# A minibinder against ribosomal protein uL29c

Target, the large ribosomal subunit protein uL29c of Geodia barretti: MHITEVRELDNVELYRELSQQERALMNLRFQKTTRQLTNTNALRDTRRTIARIHTVLKERQIVRDLGLDESSS

Starting design, a 90-residue minibinder: SKEERKKELIKEFVRAMTDAQDVIAIADPDGKHAEAYGQITDLMKARKFAEAISALEEVGAVADLSDDEREDFDDHVERAKELLAEIEAV

Structure prediction before any mutation:
């Protein structure tokens, strides 16, 4: 997932997506260990998506901690 | 209002900072930058934005970035500096 797509999701959707990506990562690790993994880019792409979700979640946490979220309206 | 404009500028500043950090996180995922990321986050939460930029620049200087990734990183840092100047002008 590109970061622009990640930013379109709300926090509930992001935590759901994070859970799905972490499960996918676990499955890919098992496939690599059992030498069944055919798409070697899949591990990298999954880790990149997880990193981007964490980036957006951190961005929103900082904005909230600064008092700049929707509660100011 | 000036307060709402300042809040929007700070939100854009935080985004520019995290965009720059994302360049490093994607380019150098095995890099030992976790402590630096925490320091940058803490500085932004304390509203020490100039110090946060300096800390981010230090991480970027030691990160293993390609020429294109370094340009992207530098562009995001420059955007953050411009936004900070606008925040201070409000």
């Amino acid at each position: 997932m590109h970061i622009t797509e990640v930013r379109e999701l709300d926090n509930v959707e992001l935590y759901r997506e994070l859970s799905q990506q972490e499960r996918a990562l676990m499955n890919l690790r098992f496939q690599k260990t059992t030498r069944q993994l055919t798409n070697t880019n899949a591990l990298r792409d999954t880790r990149r998506t997880i990193a981007r979700i964490h980036t957006v979640l951190k961005e929103r946490q900082i904005v909230r901690d600064l008092g700049l979220d929707e509660s100011s309206s | 209002s000036k307060e709402e404009r300042k809040k929007e500028l700070i939100k854009e500043f935080v985004r520019a900072m995290t965009d720059a950090q994302d360049v490093i996180a994607i380019a150098d995922p095995d890099g030992k930058h976790a402590e630096a990321y925490g320091q940058i986050t803490d500085l932004m939460k304390a509203r020490k934005f100039a110090e946060a930029i300096s800390a981010l620049e230090e991480v970027g200087a030691v990160a293993d970035l390609s020429d294109d990734e370094r340009e992207d990183f530098d562009d995001h840092v420059e955007r953050a500096k411009e936004l900070l100047a606008e925040i201070e002008a409000v």

The site was a largely helical face of the target, with arginines R47, R48 and R52 at one end, T55, K58 and E59 in the middle, and nonpolar I62, V63, L66 and L68 at the other. I3 and R7 adjoined it. The binder met this face mainly through its first two helices. Every structure and binding outcome described here was computed, not measured.

## 1. K11Y

The binder swap K11Y left predicted binding about the same. Lysine had touched target V63 and L68 and hydrogen-bonded to the L68 backbone, whereas tyrosine retained only V63. Those L68 contacts appeared dispensable, or were offset elsewhere. The starting design remained the current lead.

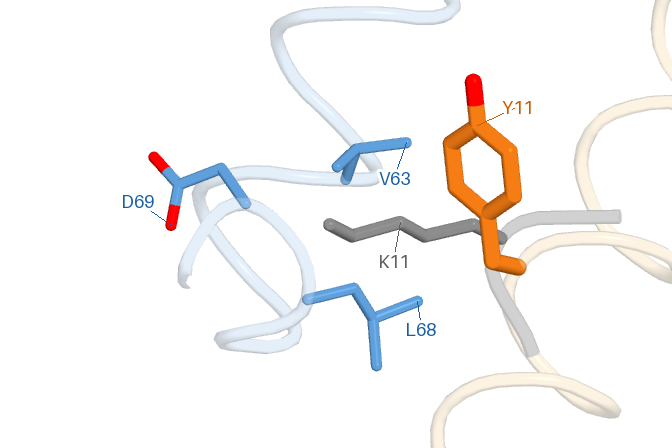
K11Y near target V63, L68 and D69, with the old side chain gray, the new one orange and target residues blue. Here and below, any dashes link polar atoms that lie close in one sampled model; a bond that most other predictions lack is treated as absent in the text.

## 2. I26E, P29E and M44L

Together, I26E, P29E and M44L were expected to enhance affinity greatly. Binder I26 had lain against target R48 and R52 without answering their charge; glutamate kept that packing and formed salt bridges to both. Binder E29 paired with target R47, where proline had made no lasting contact, and L44 rested on target I62 as methionine had. Charge complementarity was the likely explanation, although no swap was tested alone. All three were carried forward.

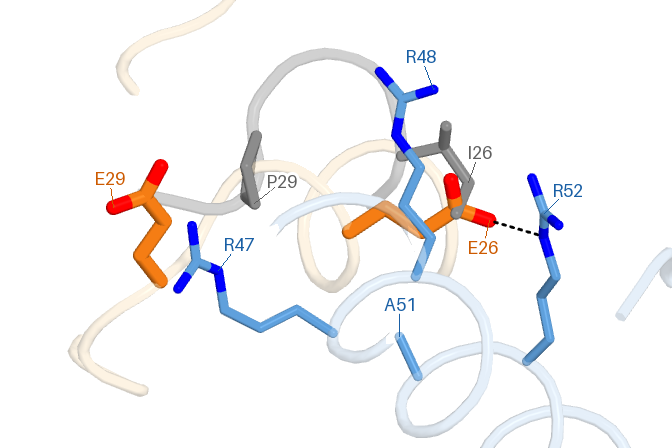
I26E and P29E beside target R47, R48, A51 and R52.

## 3. R15M, A25I and K45Y

Predicted binding was much weaker with R15M, A25I and K45Y. Binder M15 gave up arginine's salt bridge to target E59, and Y45 exchanged lysine's salt bridge to target D65 for a hydrogen bond. Binder I25 reached target R48, A51 and R52, where alanine had only grazed A51, and the pose shifted. Lost ion pairs or added bulk could have been responsible. The current lead stood.

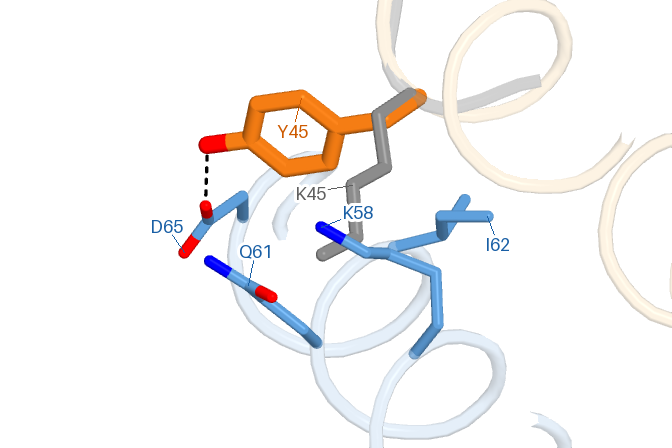
K45Y with target K58, Q61, I62 and D65, the old binder superimposed on the new pose.

## 4. T18P

The calculation strongly disfavored T18P. Binder T18 had sat against target E59, but the proline variant could not be placed reliably. Proline lacks a backbone amide hydrogen and probably distorted the first helix within the binding face. The swap was dropped.

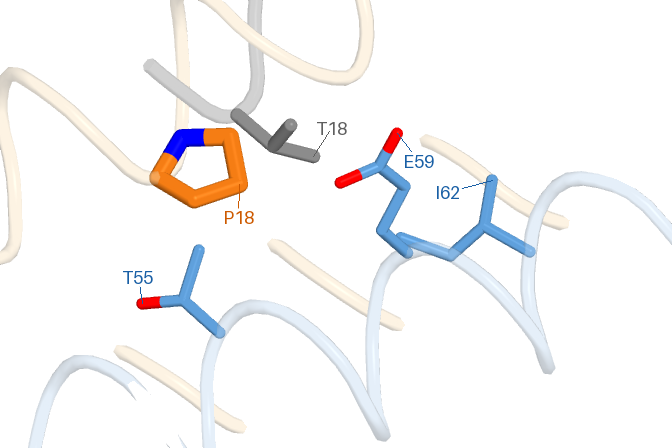
T18P near target T55, E59 and I62.

## 5. T18N, D22Y and E26W

Combining T18N, D22Y and E26W was expected to reduce affinity sharply. The original binder residues had engaged target E59, T55 and the R48/R52 pair, respectively. No dependable complex emerged, so crowding by the two aromatic rings and loss of acidic charge remained only possible causes. None of the swaps was kept.

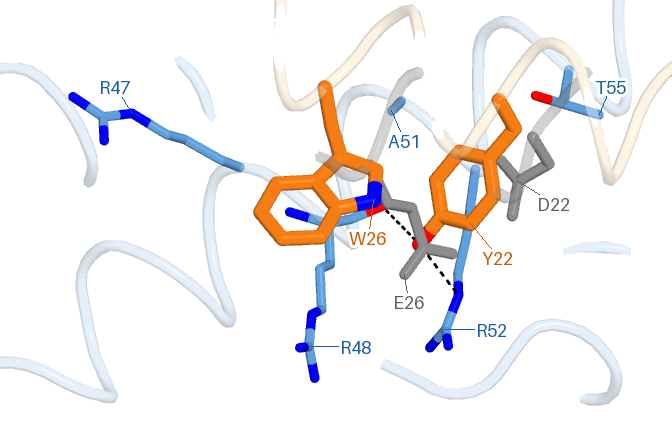
E26W and D22Y near target R47, R48, A51, R52 and T55.

## 6. A25M and E26D

With A25M and E26D, predicted binding fell steeply. The shorter binder D26 preserved both salt bridges to target R48 and R52 but no longer packed against R52, while M25 pressed on target A51. Charge pairing alone was evidently insufficient. Bulk at position 25 was a suspect, as in round 3, but could not be separated from the shortened acid. The current lead was retained.

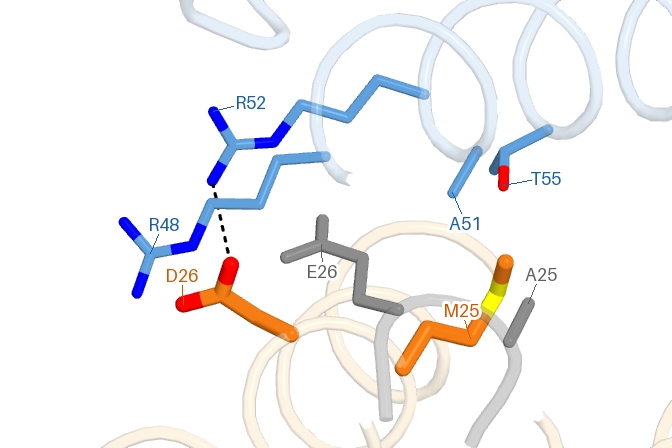
E26D and A25M beside target R48, A51, R52 and T55.

## 7. D22L

The single swap D22L was favored by the calculation. Binder D22 had touched and hydrogen-bonded to target T55. Leucine surrendered that bond but nestled among target I3, A51, R52 and T55. Despite the nearby arginines, this spot seemed to reward a well-fitted nonpolar side chain. Binder T18 also gained a hydrogen bond to target E59, and the variant became the current lead.

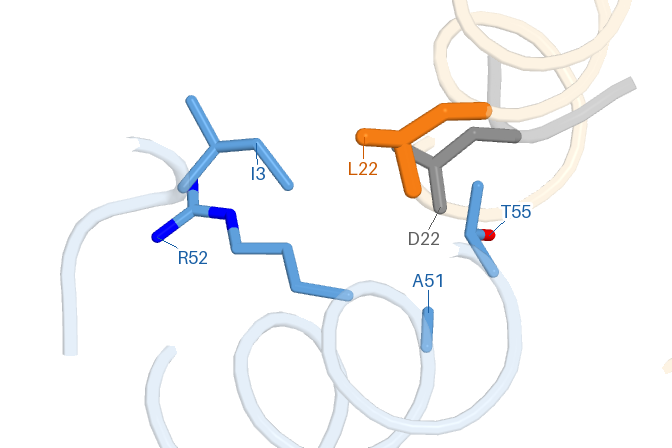
D22L among target I3, A51, R52 and T55.

## 8. Y37L and T41D

Predicted binding was stronger with Y37L and T41D. Binder D41 kept threonine's packing against target K58 and I62 and added a salt bridge to K58, which also gained a hydrogen bond from binder Q21. Binder position 37 only brushed that lysine before and after. The new ion pair was the more plausible contributor, though it was not isolated. Both swaps joined the current lead.

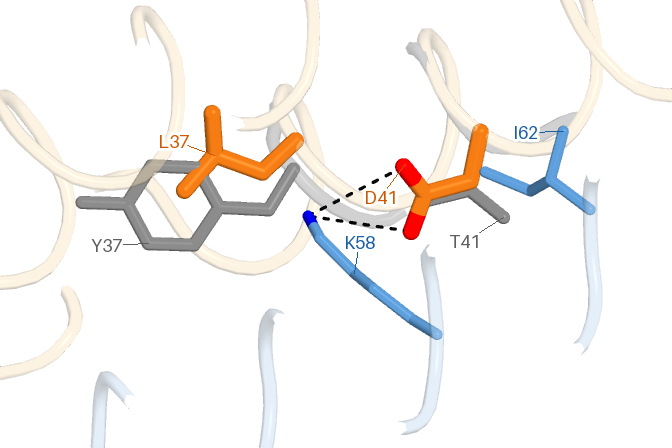
T41D and Y37L near target K58 and I62.

## 9. A36R

A36R made no appreciable difference to predicted binding. Neither alanine nor arginine at this position in the binder's second helix held a steady contact with the target, consistent with a location outside the interface. Alanine was retained.

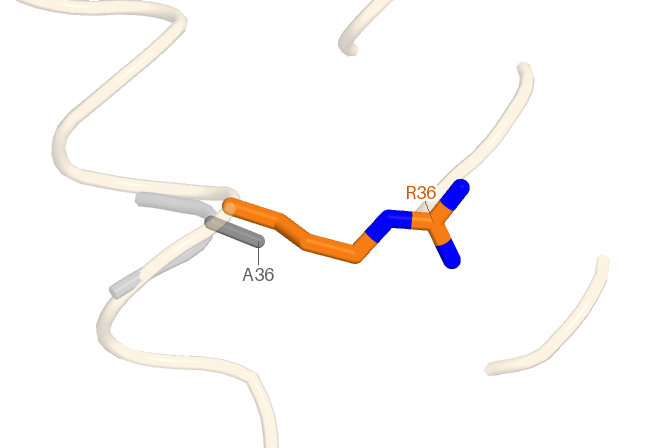
A36R, with no target residue close enough to be drawn.

## 10. Q21E and E26R

The pair Q21E and E26R was heavily disfavored by the calculation. Binder E21 turned glutamine's hydrogen bond with target K58 into a salt bridge. However, binder R26 replaced the salt bridge to target R52 with a positive charge close to both R48 and R52. Repulsion probably outweighed any benefit at position 21, and both swaps were discarded.

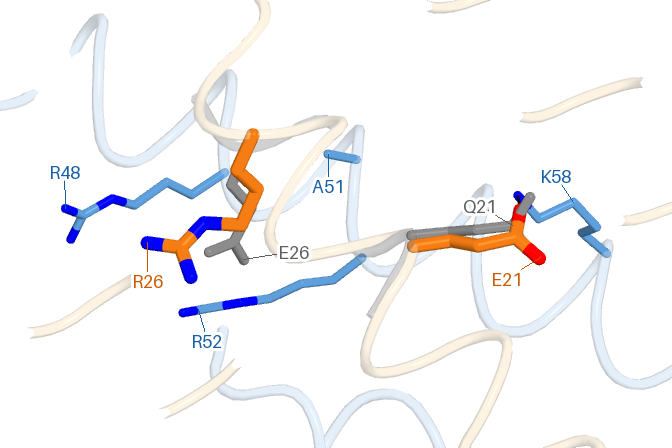
E26R and Q21E with target R48, A51, R52 and K58.

## 11. K7Y, R15Y and L22T

A large loss of affinity was expected from K7Y, R15Y and L22T. Binder Y7 added a hydrogen bond to the target L68 backbone, while Y15 hydrogen-bonded to target R7 but lost the salt bridge to E59. Binder T22 hydrogen-bonded to target T55 yet no longer reached I3 or R52. The new polar contacts apparently could not replace the lost packing and ion pair. The current lead stayed in place.

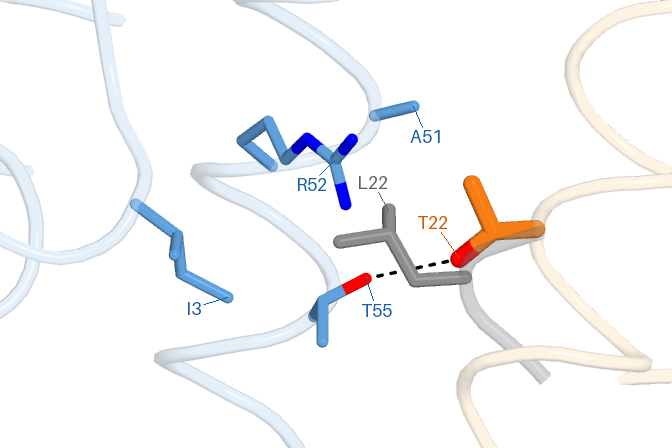
L22T among target I3, A51, R52 and T55.

## 12. L22V, E26T and K45H

Predicted binding weakened greatly after L22V, E26T and K45H. Of leucine's target partners, the shorter binder V22 reached only T55. Binder T26 lost the salt bridge to target R52, and H45 held target D65 by a hydrogen bond in place of a salt bridge. Any of these losses could have contributed, and the set was not adopted.

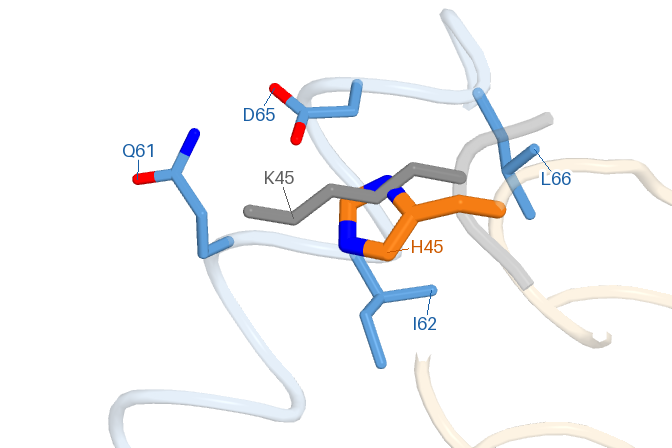
K45H near target Q61, I62, D65 and L66.

## 13. T18E, L22M and K45D

The calculation weighed heavily against T18E, L22M and K45D. It produced no trustworthy pose from which to read new contacts. In the earlier geometry, binder E18 would have faced target E59 and binder D45 would have faced target D65, suggesting repulsion at both places. The effect of methionine could not be judged, and the current lead was kept.

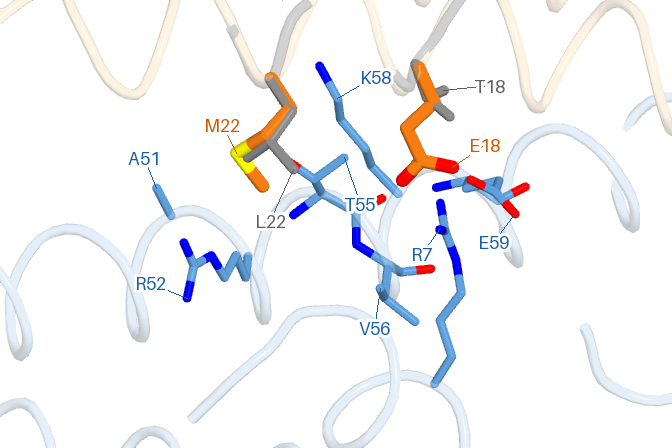
L22M and T18E superimposed on the earlier design's pose, near target R7, A51, R52, T55, K58 and E59.

## 14. V59L and D72Q

Predicted binding was essentially unchanged by V59L and D72Q. These positions, in the binder's third and fourth helices, had no persistent target contact before or after. Neither swap was carried forward.

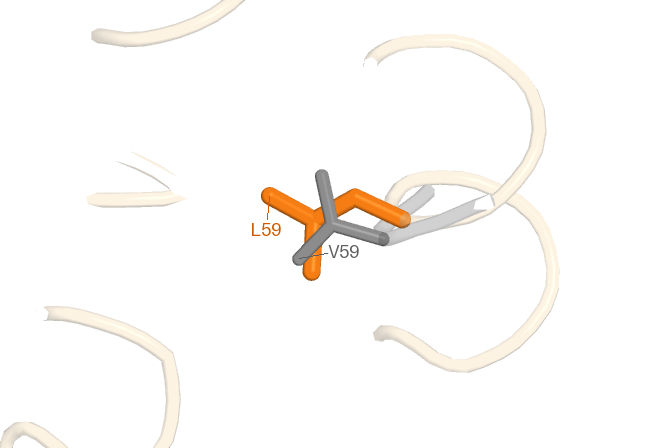
V59L, with no target residue near enough to be shown.

## 15. E26S

On its own, E26S was expected to reduce affinity. Binder E26 had packed against target R48 and paired with R52, whereas serine merely grazed A51. This isolated swap supported a contribution from glutamate, probably through both reach and charge, and E26 stayed.

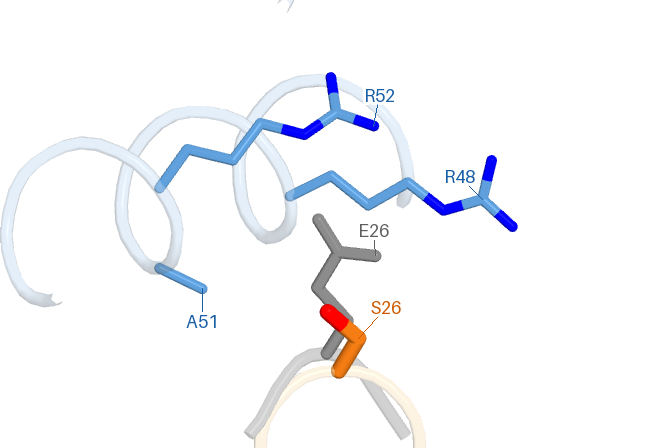
E26S near target R48, A51 and R52.

## 16. V14I, D74E and V90A

The swaps V14I, D74E and V90A were roughly neutral in the calculation. Binder I14 extended valine's contact with target I62 to V63 and L66, while binder positions 74 and 90 stayed clear of the target. The contacts did not explain why broader packing brought no gain. The current lead was unchanged.

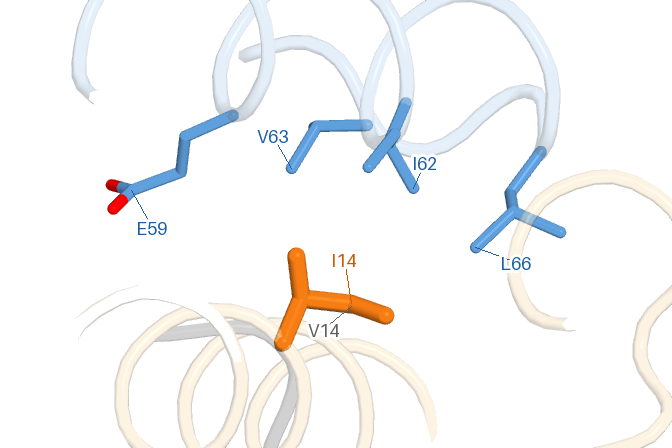
V14I beside target E59, I62, V63 and L66.

## The final design and the target's preferences

The best design came from round 8 and carried D22L, I26E, P29E, Y37L, T41D and M44L. Its interface was modelled with confidence, and its predicted binding was far stronger than that of the starting design.

Final sequence: SKEERKKELIKEFVRAMTDAQLVIAEADEDGKHAEALGQIDDLLKARKFAEAISALEEVGAVADLSDDEREDFDDHVERAKELLAEIEAV

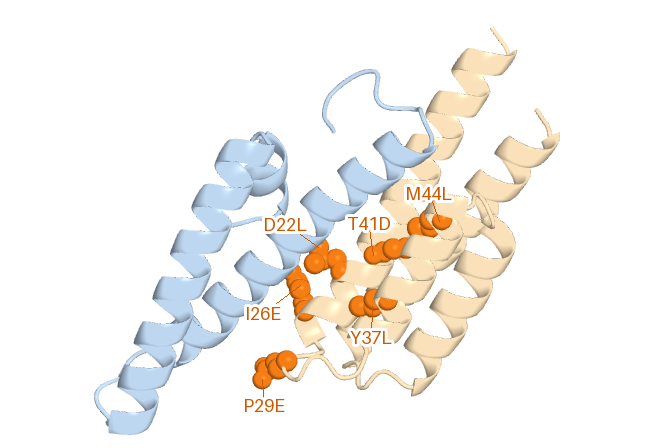
The final complex, with the target pale blue, the binder pale orange and side chains that differ from the start as orange spheres.

The predictions favored leucine at binder position 22, against target I3, A51, R52 and T55, and glutamate at 26, beside target R48 and R52. Single swaps supported both choices. Evidence from combined swaps also favored acids at binder 29 and 41, facing target R47 and K58, and retention of binder R15 and K45, opposite target E59 and D65. Binder T18 was best left against target E59, since every variant replacing it lacked a reliable pose. Nonpolar binder I10, V14, L44 and F49 covered the target's I62, L66 and L68, though a larger residue at 14 offered no predicted gain.

The calculations argued against proline at binder 18 and, less directly, against bulk at 25, shortened side chains at 22 or 26, and swaps that set a new like charge opposite the target's arginines or acids.